The target is a beta-ketoacyl synthase-like N-terminal domain-containing protein from Actinokineospora.

Target sequence: MTTTTDTALSVVDLSTVDGLTVLAEARFPGTDPSRQPAPLPGFVSSSFAPLIAQAADDCLRQVHGEAPAPADRGDRTAVVVVSVRGDLGTATAVASAIEAGKRMPPILFFQSVANSAAGRVAVTWGLRGPVVCTSPVGDPLADALAVADLLVVDEAADEVLVVLVEQGAEQATALLLGHRVPTTE

Starting 66-residue minibinder: MDELRDQMKIFKESQKQNKGNYISKPEFNKNKKKFKAILSSYDDEDDEEYIALKELYELFNNFKVR

Predicted starting complex, target first:
């Protein structure tokens, strides 16, 4: 079904995303395929972290306005970043430096740590829950939702910011997920 | 250097403020090998880059491994 309420259909049904409420969704680049993510200070040579940060900002701005989130929500918000291929740009830059006979630049090494971009988002927005980064072999959305559900069930977080990022496609999607919807039965 | 210092500051802040930073065991082991290799490429312990990487390695060991 692809008619009339495009926004409602492009956002997973609020009551049926593995029982978690979808509080907000942002897709980068969205409707403008020429849109570029804003540069991210401290991150170089790769659009991976800029993509994550832009999608996260677009999503969280809908709910919280300007950073940081209110403490009562941010203190209980986790960050989950999922990418199948990871930071290809940093890997390419590392390979180029090695081919040129150079020592690996420390900044590129630091960027290769999986949590760098996720940590940046957490600090910017005051999100104090767990930070998790994964590279699934299967469906990245299914993996992200399973991690988010575990964090909520374990009471490690009340809300989860999920970012699905694939630098090869220059795309990122952020979802802010809330509490489970109780079964009325 | 300025970008490295900026990223290090953010990483330290996340390590302090977040309830945990999680990494898989294969990724932890892979990154540990990378740390050993890059640190061994320095021959001057007063090098600012070496000092920063050594500190990052200590913080890296605080990751929760799954």
């Amino acid at each position: 079904m692809t008619t009339t309420t495009d926004t409602a259909l492009s956002v997973v049904d609020l009551s049926t995303v593995d029982g978690l409420t979808v509080l907000a969704e942002a897709r980068f680049p969205g409707t403008d395929p020429s849109r570029q993510p804003a540069p991210l200070p401290g991150f170089v040579s790769s659009s991976f972290a800029p993509l994550i940060a832009q999608a996260a900002d677009d999503c969280l701005r809908q709910v919280h306005g300007e950073a940081p989130a209110p403490a009562d929500r941010g203190d209980r918000t986790a960050v989950v970043v999922v990418s199948v291929r990871g930071d290809l740009g940093t890997a390419t830059a590392v390979a180029s430096a090695i081919e040129a006979g150079k020592r690996m630049p420390p900044i590129l090494f630091f960027q290769s740590v999986a949590n760098s971009a996720a940590g940046r988002v957490a600090v910017t927005w005051g999100l104090r829950g767990p930070v998790v980064c994964t590279s699934p072999v299967g469906d990245p959305l299914a993996d992200a939702l399973a991690v988010a559900d575990l964090l909520v069930v374990d009471e490690a977080a009340d809300e989860v910011l999920v970012v699905l990022v694939e630098q090869g496609a220059e795309q990122a999607t952020a979802l802010l997920l809330g509490h489970r919807v109780p079964t009325t039965e | 250097m300025d970008e490295l210092r900026d990223q290090m500051k953010i990483f330290k802040e996340s390590q302090k403020q977040n309830k945990g930073n999680y990494i898989s065991k294969p990724e932890f082991n892979k990154n540990k090998k990378k740390f050993k290799a890059i640190l061994s490429s320095y021959d001057d312990e007063d090098d600012e880059e070496y000092i920063a990487l050594k500190e990052l390695y200590e913080l890296f060991n605080n990751f929760k491994v799954r």

The site on the target comprises a largely hydrophobic helical surface from Pro106 to Val123, a strand around Val131, and neighbouring loops. All structures and changes in binding described here are predictions, not measurements. Each candidate is compared with the baseline, the best design up to that point. Mutated residues always belong to the binder, and the partners they contact belong to the target.

## Candidate 1: positions 7 and 14

With alanine in place of Gln7 and arginine in place of Ser14, predicted affinity is lower. In the baseline's first helix, Gln7 hydrogen-bonds to the target's Gln111 and Gly42 backbone, while Ser14 lies against Gly119. Arginine may be too large for that close approach, but the candidate cannot be placed reliably on the target, and neither mutation is isolated.

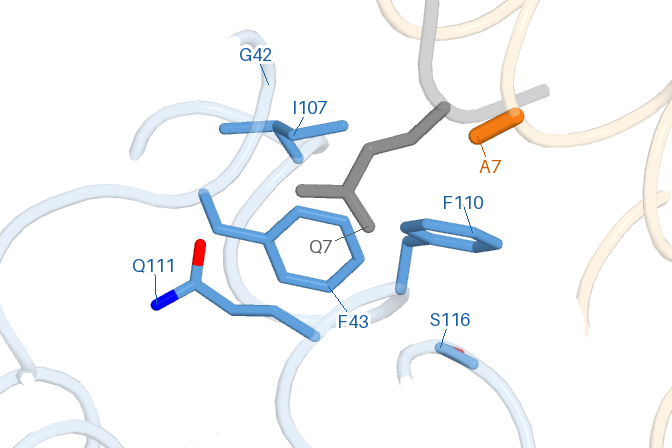
Alanine in place of Gln7 near target Gly42, Phe110 and Gln111, with the old side chain gray, the new one orange and target residues blue. Only one of the repeated predictions is pictured each time, with dashes for its possible hydrogen bonds; the text counts only contacts that most of the models share.

## Candidate 2: positions 7, 17 and 56

Glycine in place of Gln7, glutamate in place of Gln17 and valine in place of Leu56 give a design inferior by the score. Gly7 only grazes the target. Glu17 trades hydrogen bonds to the Ala122 and Leu127 backbone for a salt bridge with Arg128, and Val56, in the third helix, keeps Phe110 but loses Phe109. The binder's Asn18 also loses its hydrogen bonds to the target backbone, so the cost may be cumulative.

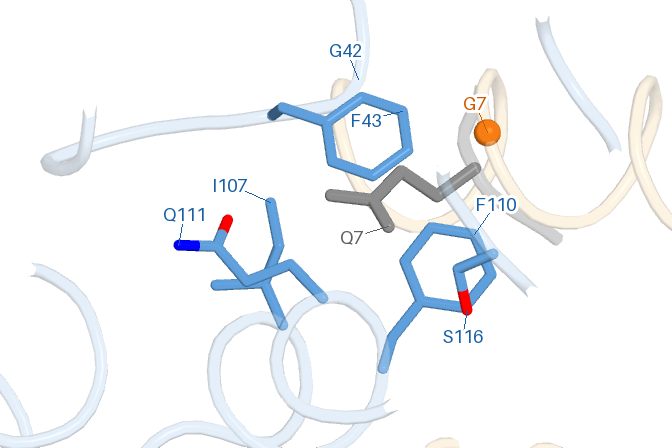
Glycine in place of Gln7 near target Gly42, Ile107 and Phe110.

## Candidate 3: positions 10 and 17

Valine in place of Ile10, with glutamate in place of Gln17, lowers predicted affinity. Val10 still meets Arg120 and Val123. Glu17 pairs with Arg128, but its carboxylate cannot donate hydrogen bonds to backbone carbonyls as an amide can, which may contribute.

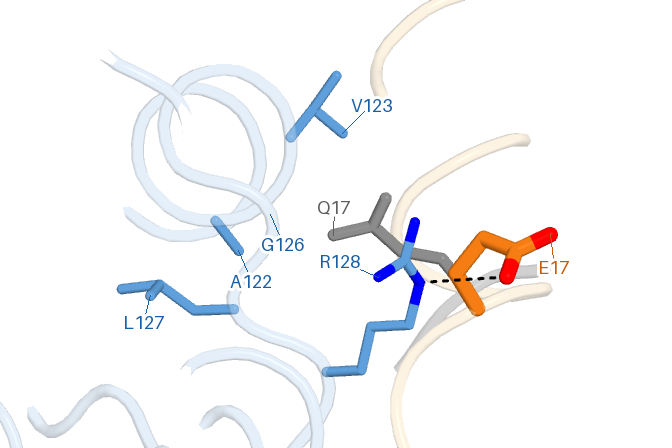
Glutamate in place of Gln17 near target Ala122, Leu127 and Arg128.

## Candidate 4: positions 22 and 27

Phenylalanine in place of Tyr22 and aspartate in place of Glu27 raise predicted affinity. In the binder's first strand, Phe22 retains the contacts with Pro130, Val131 and Val132 and adds hydrogen bonds from its backbone to Asn115 and Cys133. In the second helix, Asp27 hydrogen-bonds to Ser135, whereas glutamate had no lasting partner. Either could be responsible, and both enter the baseline.

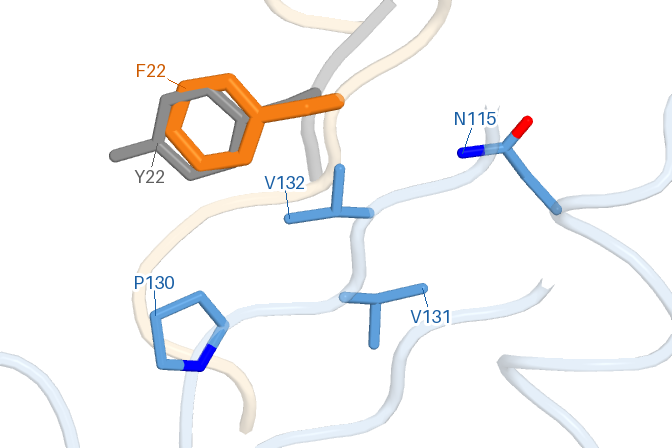
Phenylalanine in place of Tyr22 near target Asn115, Pro130 and Val132.

## Candidate 5: position 7

Arginine in place of Gln7 is inferior by the score. In this baseline, glutamine hydrogen-bonds to the target's Pro41 backbone and Arg120. Arginine bonds to the Gly42 backbone instead, and its length and positive charge may suit this spot near Arg120 poorly.

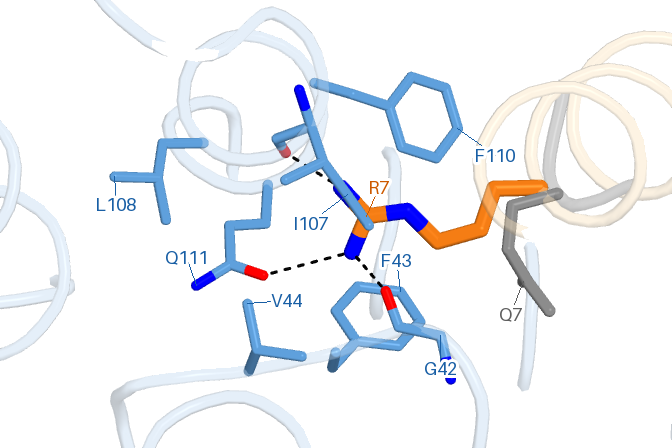
Arginine in place of Gln7 near target Gly42, Ile107 and Phe110.

## Candidate 6: positions 7, 17 and 21

With glycine in place of Gln7, arginine in place of Gln17 and glutamine in place of Asn21, predicted affinity is about the same. Position 7 loses its hydrogen bonds, as does position 17, which now brings a like charge near Arg128. Gln21 preserves the contacts with Asn115 and Val131. The contacts do not explain why the losses cost so little.

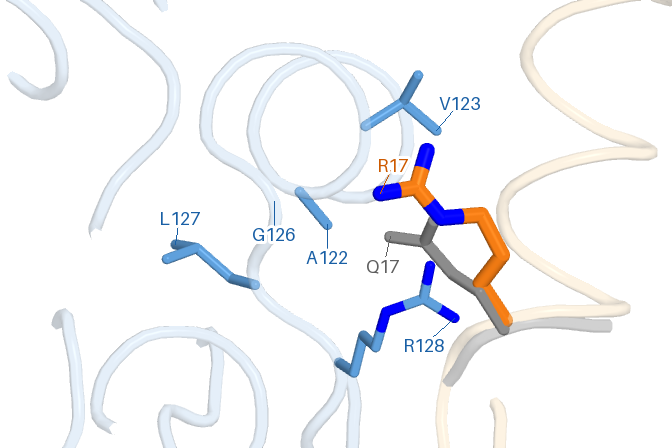
Arginine in place of Gln17 near target Val123, Leu127 and Arg128.

## Candidate 7: position 7

Predicted affinity is lower with tryptophan in place of Gln7. The ring rests on the target's Phe43, Phe110 and Ser116 but forms neither of glutamine's hydrogen bonds. Since glycine can be tolerated here, bulk is the likelier problem.

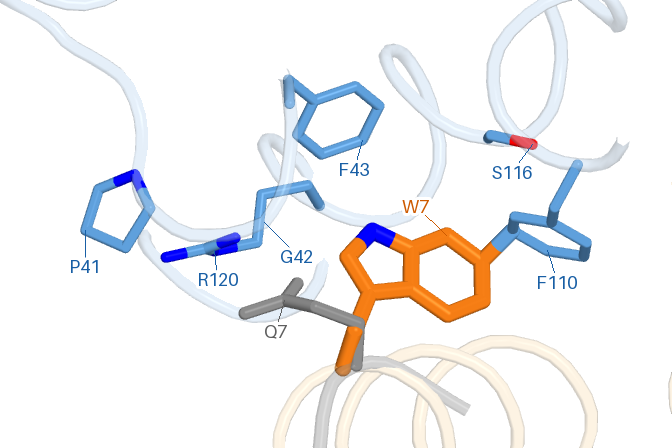
Tryptophan in place of Gln7 near target Phe43, Phe110 and Ser116.

## Candidate 8: position 34

Isoleucine in place of Lys34 is far superior by the score and joins the baseline. Lysine lay against Phe109, whereas isoleucine sits on Ser112. Nearby, the binder's Asn31 and Asp27 gain hydrogen bonds to the backbone of Ser112 and Ser135 respectively, and its Ser24 meets Thr134. A compact nonpolar side chain plausibly lets the second helix settle closer without burying a charge.

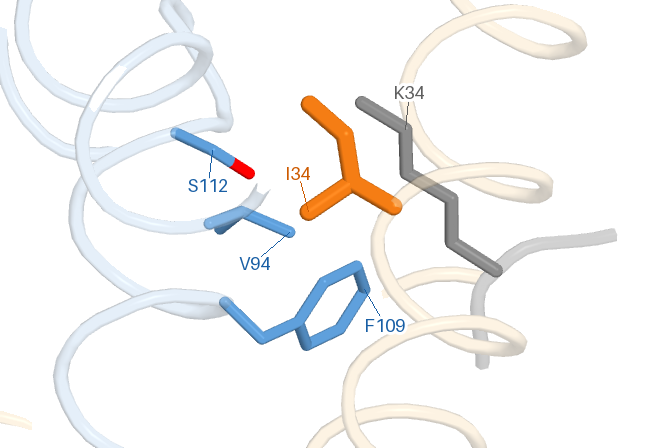
Isoleucine in place of Lys34 near target Val94, Phe109 and Ser112.

## Candidate 9: positions 21 and 33

Glutamine in place of Asn21 and alanine in place of Lys33 leave predicted affinity essentially unchanged. The longer amide still reaches Asn115 and Val131, and position 33 has no persistent partner in either form.

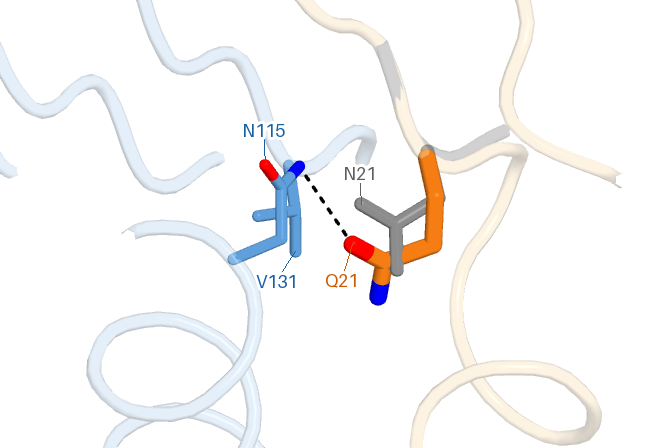
Glutamine in place of Asn21 near target Asn115 and Val131.

## Candidate 10: positions 11, 22 and 30

Methionine in place of Phe11, tyrosine in place of Phe22 and arginine in place of Lys30 give higher predicted affinity, and all are carried forward. Met11 keeps the contacts with Phe110 and Ser116. The restored Tyr22 keeps every backbone bond, so these do not require phenylalanine. Arg30 lies against Arg85, which lysine only brushed, and the binder's Asp27 gains a bond to the Thr134 backbone. The benefit cannot be assigned to one mutation.

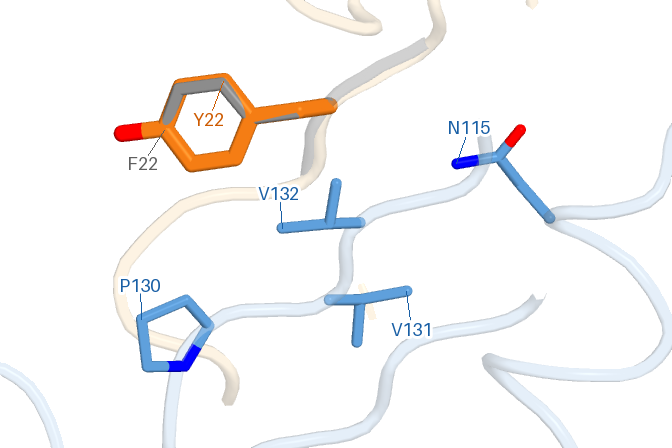
Tyrosine in place of Phe22 near target Asn115, Val131 and Val132.

## Candidate 11: positions 10, 21 and 56

Valine in place of Ile10, glutamine in place of Asn21 and valine in place of Leu56 are roughly neutral by the score. Both valines keep their predecessors' partners, suggesting that smaller aliphatic groups suffice. Gln21 loses the bond to Asn115, and small gains elsewhere may offset this and other lost contacts.

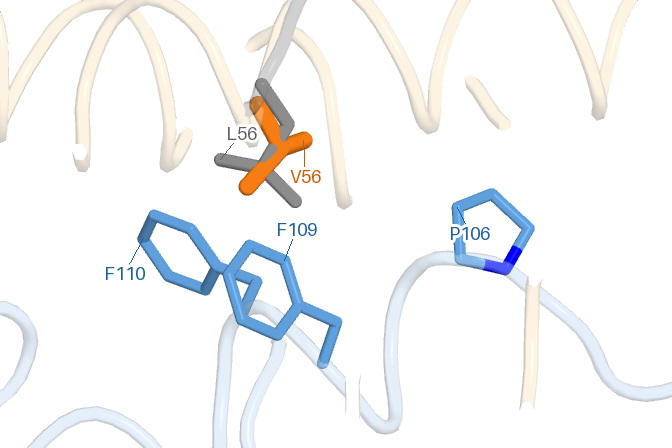
Valine in place of Leu56 near target Pro106, Phe109 and Phe110.

## Candidate 12: position 56

Phenylalanine in place of Leu56 lowers predicted affinity. It keeps Phe109 and Phe110 and adds Pro106, so lost contacts are not the explanation. The rigid ring may crowd a space that accommodates leucine or valine.

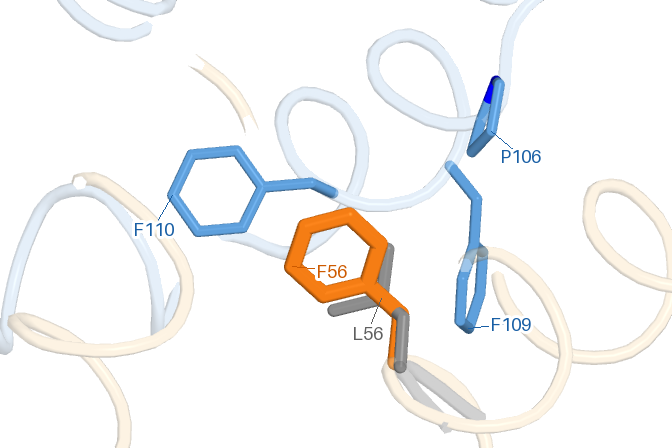
Phenylalanine in place of Leu56 near target Pro106, Phe109 and Phe110.

## Candidate 13: positions 10 and 17

Predicted affinity changes little with leucine in place of Ile10 and glutamate in place of Gln17. Leu10 keeps Val123 but loses Arg120, and Glu17 again exchanges its bonds to the target backbone for the Arg128 salt bridge. Glutamate is therefore tolerable in some settings.

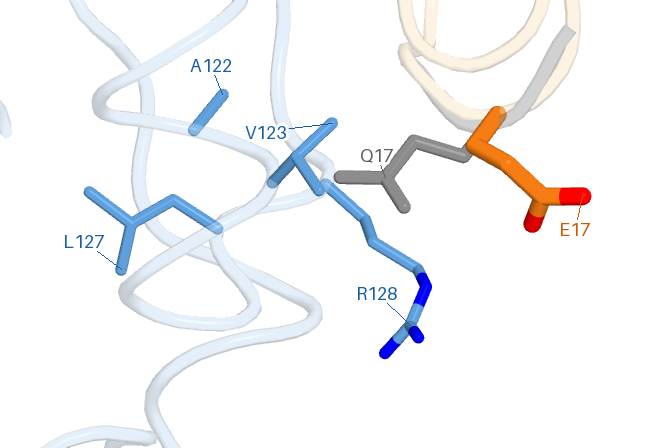
Glutamate in place of Gln17 near target Ala122, Leu127 and Arg128.

## Candidate 14: positions 7 and 56

Glycine in place of Gln7 and valine in place of Leu56 give a design comparable by the score. Gly7 gives up the bond to the target's Pro41 and scarcely reaches Phe110, while Val56 holds both Phe109 and Phe110. Glutamine's contacts appear dispensable in this baseline.

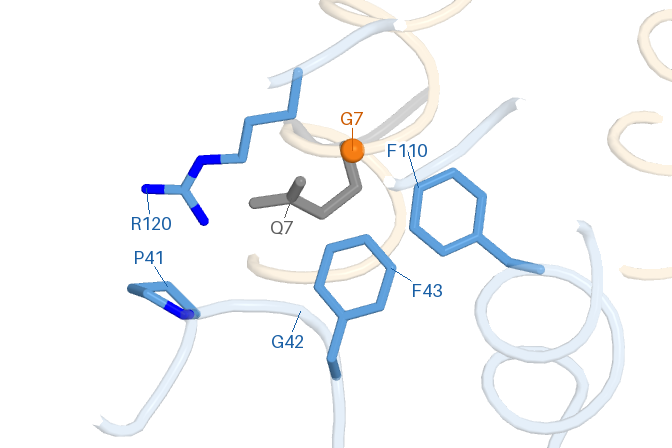
Glycine in place of Gln7 near target Pro41, Gly42 and Phe110.

## Candidate 15: positions 18, 30 and 66

Tyrosine in place of Asn18, leucine in place of Arg30 and glutamine in place of Arg66 leave predicted affinity about level. In the loop after the first helix, Tyr18 loses the bonds to Leu127 and Gly129 but meets Ala156 and pairs backbones with Arg128. The binder's Gln17 shifts toward Gly129, perhaps compensating. Leu30 loses Arg85, and the terminal Gln66 only skims Val132 and Thr134.

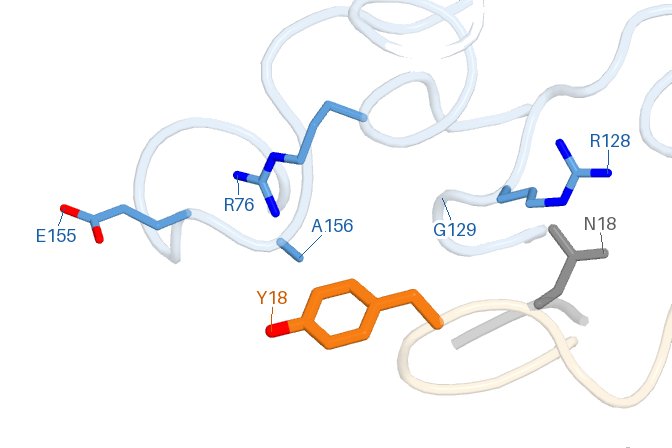
Tyrosine in place of Asn18 near target Arg128, Gly129 and Ala156, with the old binder laid onto the new pose.

## Candidate 16: positions 4, 13 and 47

With tyrosine in place of Leu4, methionine in place of Glu13 and glycine in place of Asp47, the design is inferior by the score. Tyr4 keeps Ile107 but loses Pro106 and Phe110, while Met13 still meets Val123. Gly47, in a loop, forfeits the salt bridge with Arg103. Either loss could account for the result.

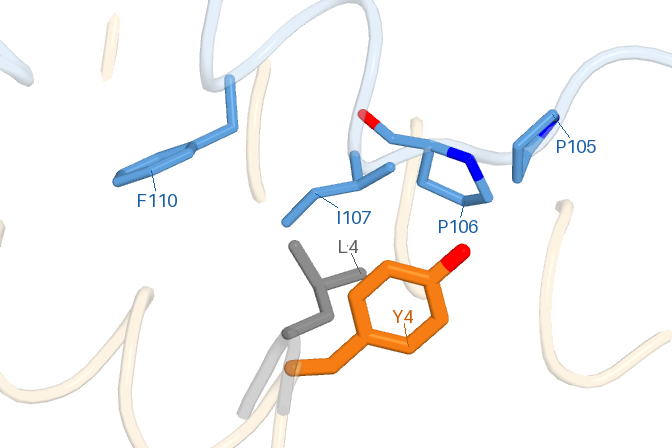
Tyrosine in place of Leu4 near target Pro106, Ile107 and Phe110.

## The resulting design and the target's preferences

The best design is candidate 10, which is far superior to the start by the score and has a confidently predicted interface. It differs from the start by Met11, Asp27, Arg30 and Ile34.

Final sequence: MDELRDQMKIMKESQKQNKGNYISKPDFNRNKKIFKAILSSYDDEDDEEYIALKELYELFNNFKVR

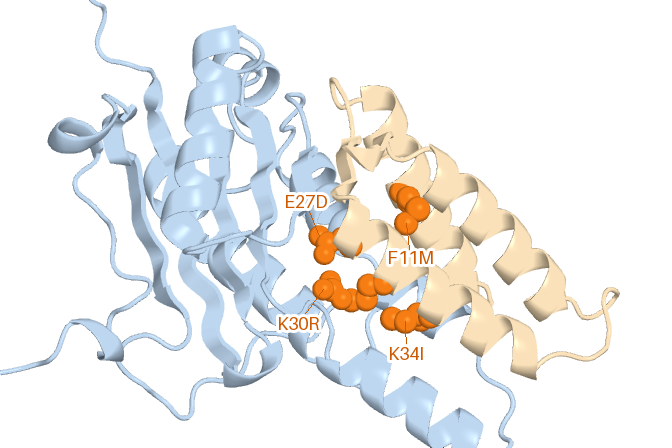
The final complex, with the target pale blue, the binder pale orange and side chains that differ from the start as orange spheres.

The predictions most clearly favor a compact nonpolar residue, isoleucine, over lysine at binder position 34, facing the target's Ser112. The binder's Leu4, Met11, Phe35, Ile38, Leu53, Leu56 and Phe60 cover the hydrophobic surface around the target's Pro106, Phe109 and Phe110. The binder's backbone at positions 19, 20, 22 and 24 pairs with the target from Arg128 to Cys133, with either tyrosine or phenylalanine at 22. Around these, the favored design places short polar side chains at 27 and 31, toward Ser135 and Ser112, and acidic ones at 47 and 49, toward Arg103, although none is tested alone.

Binder positions 10, 17 and 21 tolerate some variation, and a salt bridge from position 17 brings no evident predicted gain. The predictions disfavor arginine or tryptophan at 7 and phenylalanine at 56. At both positions a smaller side chain can be tolerated, while the larger ones tried lower predicted affinity.